# Antibody variants against a gammaproteobacterial WGR domain protein

A loop leucine, surrounded by antibody side chains, is the most distinctive residue of this site on a WGR domain-containing protein from Gammaproteobacteria. Phenylalanines and aspartates lie beside it. All structures and binding outcomes here are computed predictions, not measurements.

Target sequence: MLTWRWENKYRWYEAELCFDLFGDLLLIQRWGGLGNNLMDKKQSLLLIFLSGVAMLFKIDQERKRRKPPYFRV

Starting antibody Fv: VH: EVQLVQSGAEVKKPGASVKVSCKASGYTFTKYAIHWVRQAPGQGLEWIGGIDLQYDRIKYRQKFQGRVTMTADTSTSTVYMELSSLRSEDTAVYYCARLGYTYTEDNLSLWLDVWGQGTLVTVSS VL: DVQVTQSPSSLSASVGDRVTITCRSSQSLKNSFGKDMLSWYLHKPGKAPQLLIYEGSTRFSGVPDRFSGSGSGTDFTLTISSLQPEDFATYYCMQNNELPWTFGQGTKVEIK

HC and LC mark the antibody's heavy and light chains, and residues without either label belong to the target. Numbering is sequential along each chain. Each candidate is built on and compared with the current lead, initially the starting Fv.

## 1. HC R57S

With HC R57S, the binder is predicted to hold the target much as before. In CDR-H2, the arginine forms salt bridges with Asp20 and Asp24 and lies against Phe22 and Leu26. Serine keeps the Phe22 contact and hydrogen-bonds to Asp20, which may offset the lost charge pairing. The lead is unchanged.

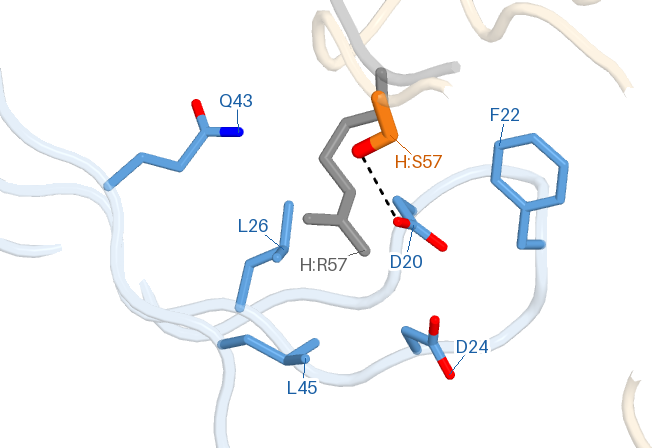
HC R57S, with the old side chain gray, the new one orange, and target residues including Asp20, Phe22 and Asp24 blue. The close-ups each come from a single predicted structure, whose polar contacts are dashed; the text follows the consensus of the predictions, so the two can differ.

## 2. HC A33L

Carrying HC A33L, the binder is expected to bind worse than the current lead. The CDR-H1 alanine sits against Leu21, and the leucine variant cannot be placed reliably. There is probably little room here beyond a methyl group, and alanine stays.

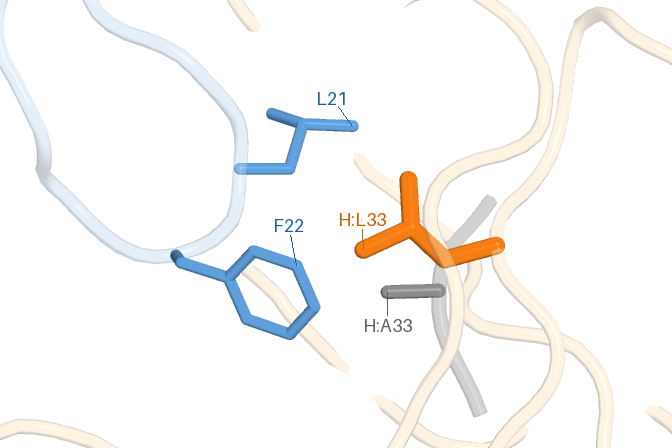
HC A33L beside target Leu21 and Phe22.

## 3. HC Y103N

Introduce HC Y103N and predicted binding hardly shifts. The CDR-H3 tyrosine rests on Phe19 and hydrogen-bonds to its backbone, while asparagine keeps only the bond. Elsewhere, HC His35 gains a hydrogen bond to the Leu21 backbone and HC Asp56 loses its salt bridge with Lys41. The ring seems dispensable, but the substitution is not kept.

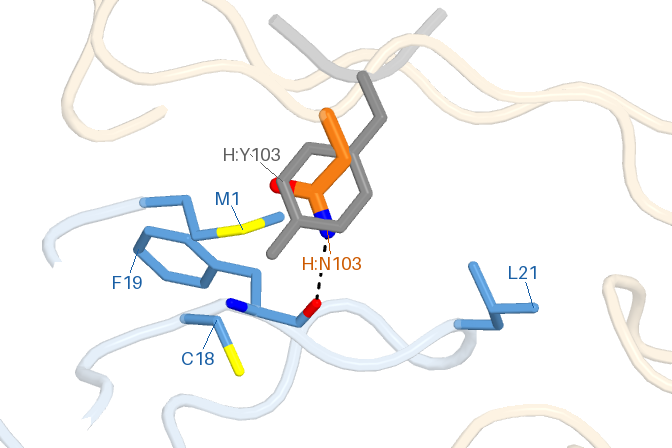
HC Y103N with target Met1, Cys18, Phe19 and Leu21.

## 4. HC R57P and HC K59Y

Modeling suggests that, with HC R57P and HC K59Y, the binder loses a great deal of affinity. Both original CDR-H2 residues touch Phe22 and pair with Asp24, and the arginine also pairs with Asp20. The candidate has no dependable bound structure and is dropped. Removing both positive charges may be too costly, or proline may distort the backbone, but the two substitutions cannot be separated.

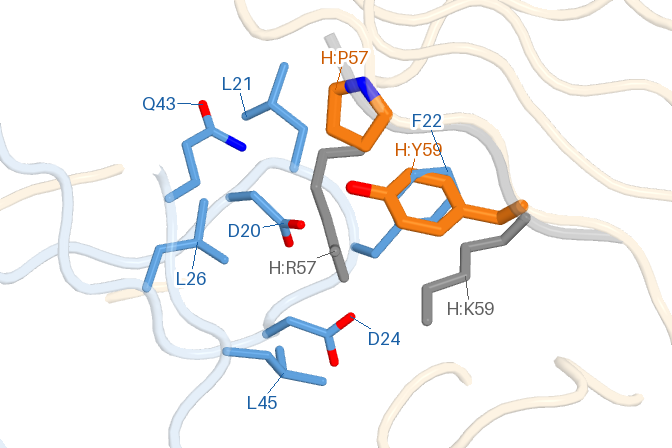
HC R57P and HC K59Y laid onto the earlier design's pose, near target Asp20, Phe22 and Asp24.

## 5. HC L110T and LC S32F

For HC L110T with LC S32F, the computed verdict is a gain. In CDR-H3, the leucine only grazes Leu21, Phe22 and Gly23, and threonine just brushes Leu21. In CDR-L1, the serine has no stable contact, whereas phenylalanine reaches Phe19 and the helix residue Phe49. This aromatic cluster is a plausible explanation, although neither substitution is tested alone. Both enter the current lead.

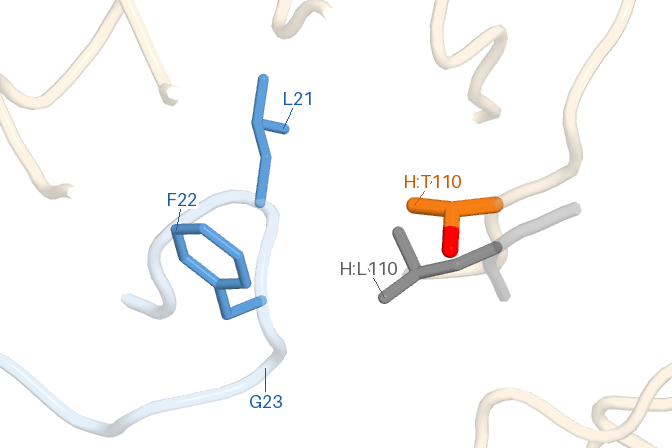
HC L110T near target Leu21, Phe22 and Gly23.

## 6. HC D52R

The expectation is that HC D52R greatly weakens binding. The CDR-H2 aspartate nestles against Leu21 and Phe22 and hydrogen-bonds to the Leu21 backbone, despite the like charge of nearby Asp20. Arginine offers the opposite charge, yet the model cannot settle on a complex. Its bulk may outweigh any attraction, and aspartate stays.

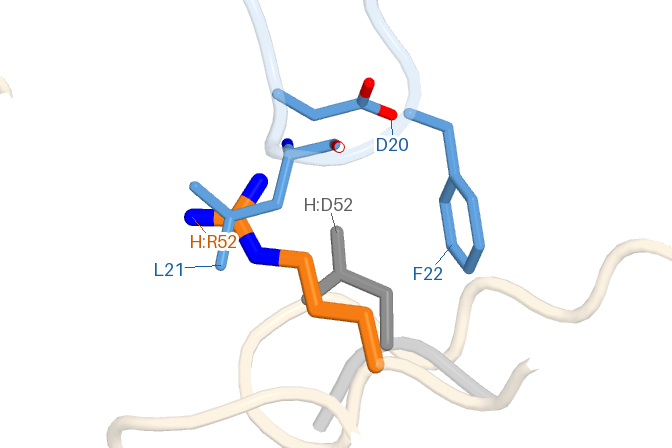
HC D52R beside target Asp20, Leu21 and Phe22.

## 7. LC F32I

With LC F32I, the binder may well bind just as before, according to the model. Isoleucine keeps the contact with Phe19 but not Phe49, and HC Leu108 and LC Trp101 slip off Phe19 and Phe22, respectively. Hydrophobic cover for Phe19 may be enough at this position. The lead retains phenylalanine.

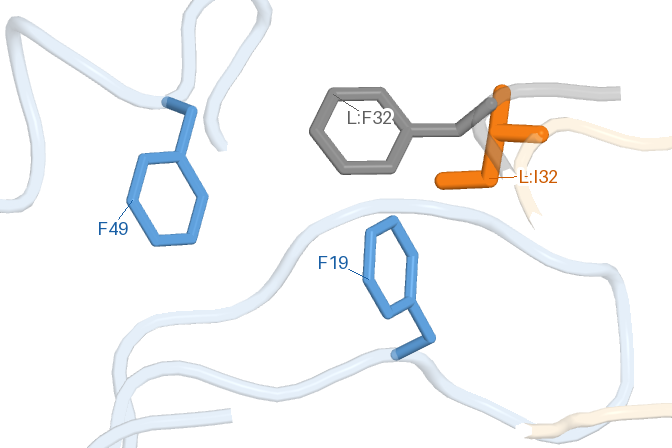
LC F32I with target Phe19 and Phe49.

## 8. HC Y55G and HC Y101F

Carrying HC Y55G and HC Y101F, the binder is predicted to bind far worse than the current lead. HC Tyr55 in CDR-H2 spans Cys18, Asp20, Leu21, Leu26 and Ile28, while HC Tyr101 in CDR-H3 touches Leu21. No trustworthy pose emerges, and neither substitution is kept. Glycine removes a whole side chain and phenylalanine only a hydroxyl, so the former is the likelier cause, though this is unproven.

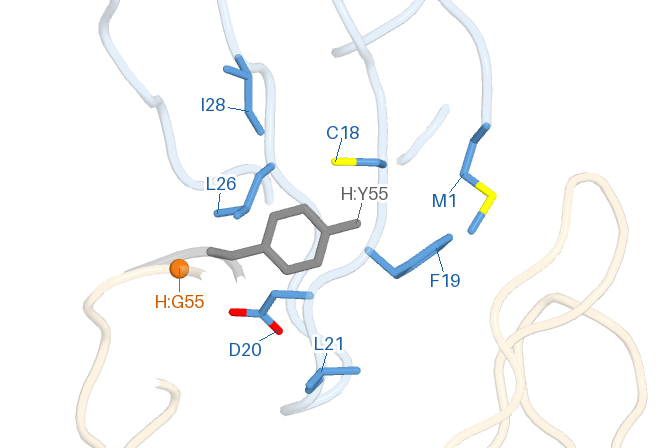
HC Y55G with target residues including Cys18, Asp20, Leu21, Leu26 and Ile28.

## 9. HC Y55H

Introduce HC Y55H and the model shows no real shift in binding. Histidine keeps Asp20, Leu26 and the backbone hydrogen bond to Gln43, but gives up Cys18, Leu21 and Ile28. A smaller flat ring apparently suffices. Tyrosine remains in the lead.

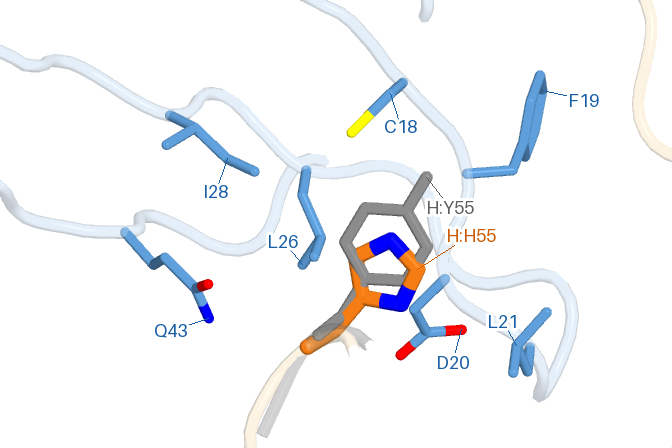
HC Y55H near target Asp20, Leu26, Ile28 and Gln43.

## 10. HC Q54K

Modeling suggests that, upon HC Q54K, the binder gains affinity. Glutamine and lysine both lie against Leu21 from CDR-H2, and a backbone-to-backbone hydrogen bond appears between HC Glu105 and Met1. Extra positive charge may suit this acidic site, but the lysine forms no salt bridge, so the cause is uncertain. This candidate becomes the current lead.

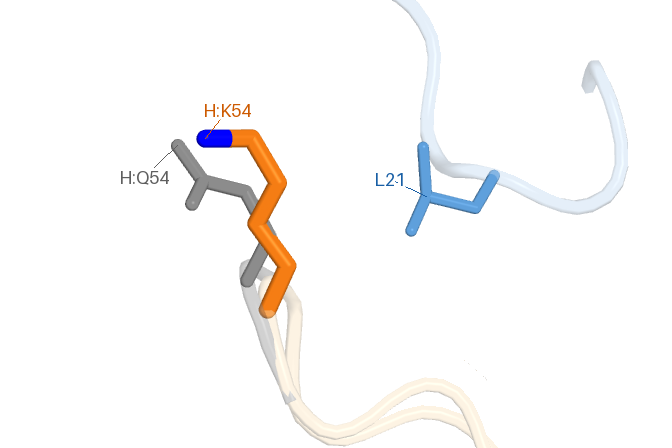
HC Q54K beside target Leu21.

## 11. HC I34V

For HC I34V, the computed verdict is neutral. Neither side chain at this CDR-H1 position makes lasting contact with the target, so trimming a methyl group probably goes unnoticed at the interface. Isoleucine stays.

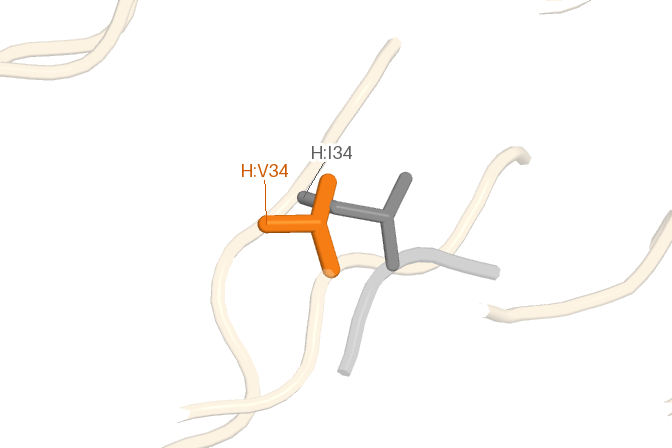
HC I34V, with no target residue close enough to be drawn.

## 12. LC F33I

The prediction is that LC F33I weakens binding. The CDR-L1 phenylalanine leans on Phe19, whereas isoleucine finds no consistent partner, and neighboring LC Phe32 loses Phe49. The ring may both reach the target and position its neighbor. It is retained.

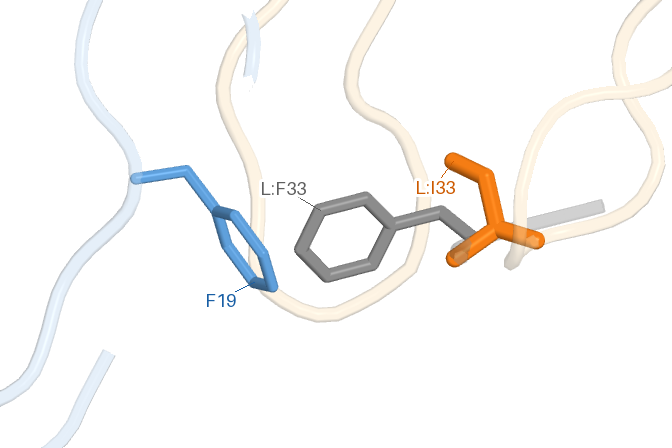
LC F33I beside target Phe19.

## 13. HC D52E

With HC D52E, the binder is expected to bind less avidly. Glutamate preserves the charge, the Leu21 backbone bond and the contacts with Leu21 and Phe22, and it now presses on Asp20. HC Ala33 and HC Tyr55 both lose Leu21, suggesting that even one extra methylene crowds the loop. The lead is unchanged.

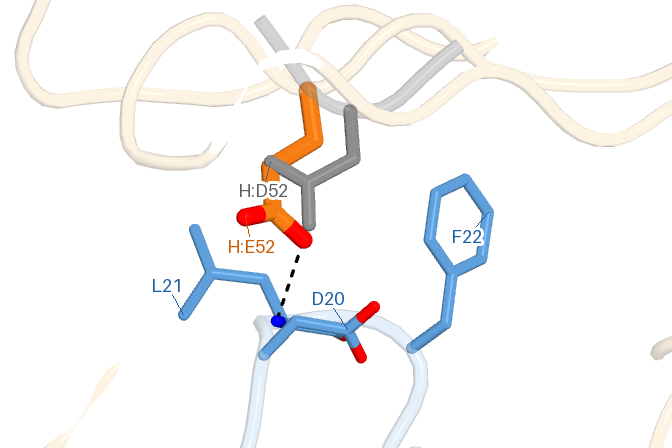
HC D52E with target Asp20, Leu21 and Phe22.

## 14. HC Y55K

Carrying HC Y55K, the modeled binder binds worse than the current lead. Lysine touches Asp20 and Ile28 but loses Leu21, Leu26 and the backbone bond to Gln43, while HC Arg57 leaves Phe22. A flexible charged chain seems a poor replacement for a ring, and the candidate is dropped.

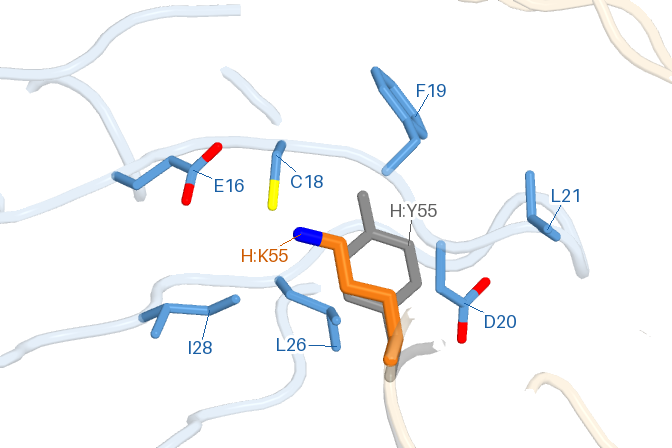
HC Y55K near target Asp20, Leu21, Leu26 and Ile28.

## 15. LC L99T

Introduce LC L99T and predicted binding improves. Leucine and threonine in CDR-L3 both merely skim Phe22. Elsewhere, HC Arg57 loses Leu26 and HC Glu105 loses its bond to Met1, so the contacts do not explain the gain. The substitution joins the current lead.

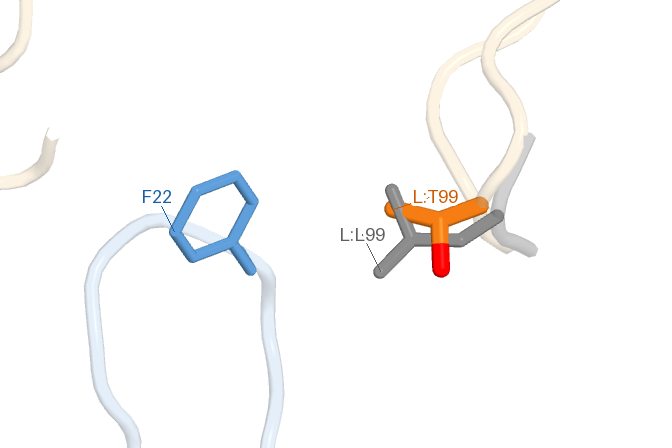
LC L99T beside target Phe22.

## 16. HC Y55V

Modeling suggests that, upon HC Y55V, the binder loses affinity. Valine retains Leu26 and the backbone bond to Gln43 but misses Asp20, Leu21 and Ile28, and HC Arg57 trades Phe22 for Leu26. A short branched side chain probably cannot lie across this surface as a ring does. Tyrosine stays.

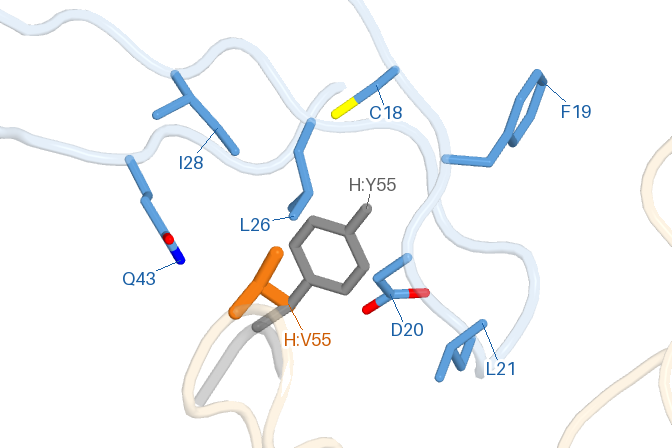
HC Y55V with target Asp20, Leu21, Leu26, Ile28 and Gln43.

## 17. HC Y55I

For HC Y55I, the computed verdict is a large loss. Isoleucine keeps the tyrosine's partners except Leu21, while HC Arg57 loses Phe22 and HC Tyr103 loses Met1. Histidine also lacks the Leu21 contact and is tolerated, so shape may matter more than coverage. The contacts do not explain why isoleucine fares so much worse than valine. The lead is unchanged.

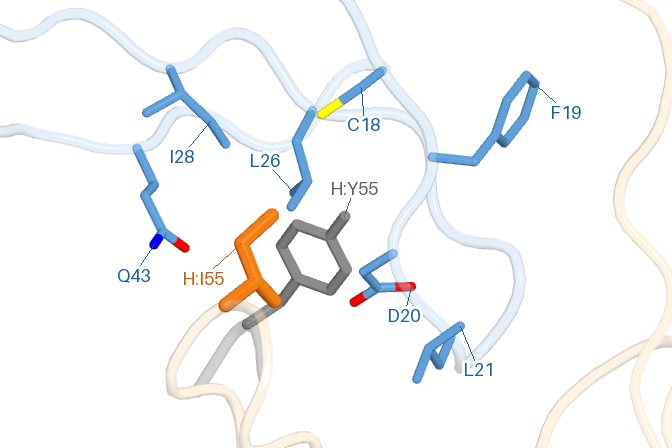
HC Y55I near target Asp20, Leu21, Leu26, Ile28 and Gln43.

## 18. HC D52F

The expectation is that HC D52F sharply weakens binding. Phenylalanine touches Leu21 but forfeits the hydrogen bond to its backbone and the Phe22 contact. HC Ala33, HC Lys54 and HC Tyr55 all lose Leu21, as though the ring pries the pocket open. Aspartate is retained.

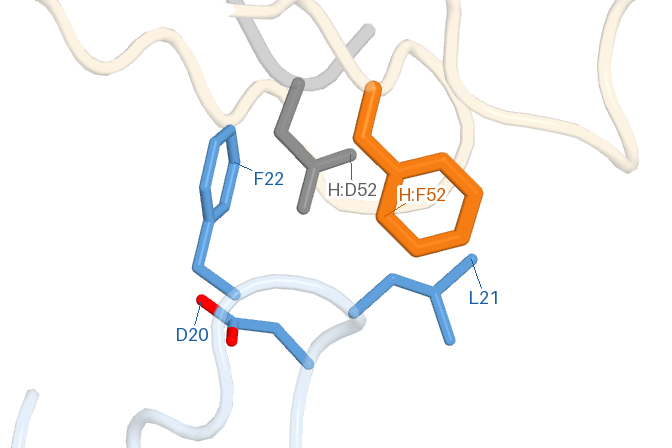
HC D52F beside target Asp20, Leu21 and Phe22.

## The best design and what the target wants

Candidate 15 is the best overall, combining HC Q54K, HC L110T, LC S32F and LC L99T. It is predicted to bind far better than the starting Fv, with moderate confidence in the modeled interface.

Final sequence: VH: EVQLVQSGAEVKKPGASVKVSCKASGYTFTKYAIHWVRQAPGQGLEWIGGIDLKYDRIKYRQKFQGRVTMTADTSTSTVYMELSSLRSEDTAVYYCARLGYTYTEDNLSTWLDVWGQGTLVTVSS VL: DVQVTQSPSSLSASVGDRVTITCRSSQSLKNFFGKDMLSWYLHKPGKAPQLLIYEGSTRFSGVPDRFSGSGSGTDFTLTISSLQPEDFATYYCMQNNETPWTFGQGTKVEIK

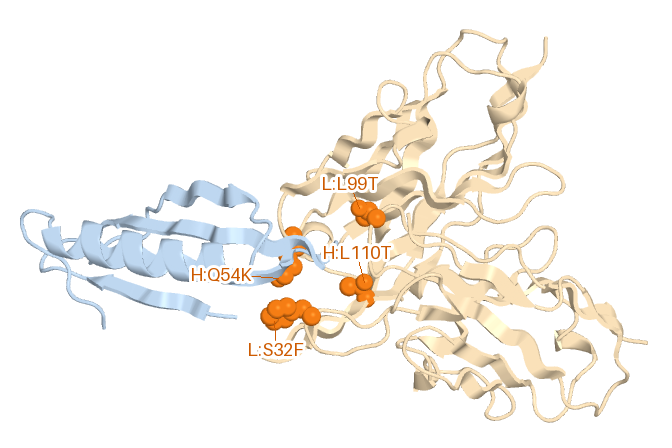
The whole final complex, with the target pale blue, the binder pale orange and side chains that differ from the start as orange spheres.

The predictions favor a close fit around target Leu21 and Phe22, with a small alanine at HC 33 and a short aspartate at HC 52 bonding to the loop's backbone. HC 55 does best with a flat ring, tyrosine or histidine, over Asp20 and Leu26. Positive charge appears to suit CDR-H2: lysine is preferred to glutamine at HC 54, and HC Arg57 and HC Lys59 pair with the target's aspartates, although the arginine can give way to serine.

Around Phe19, the predictions favor phenylalanine at LC 33 and a hydrophobic residue at LC 32, the latter introduced together with HC Thr110. HC 103 accepts tyrosine or asparagine, both of which bond to the Phe19 backbone. At the edge of the site, threonine is preferred to leucine at LC 99.

The changes predicted to be worth avoiding are added bulk at HC 33 or HC 52, loss of the ring at HC 55 or LC 33, and the pairing of HC R57P with HC K59Y.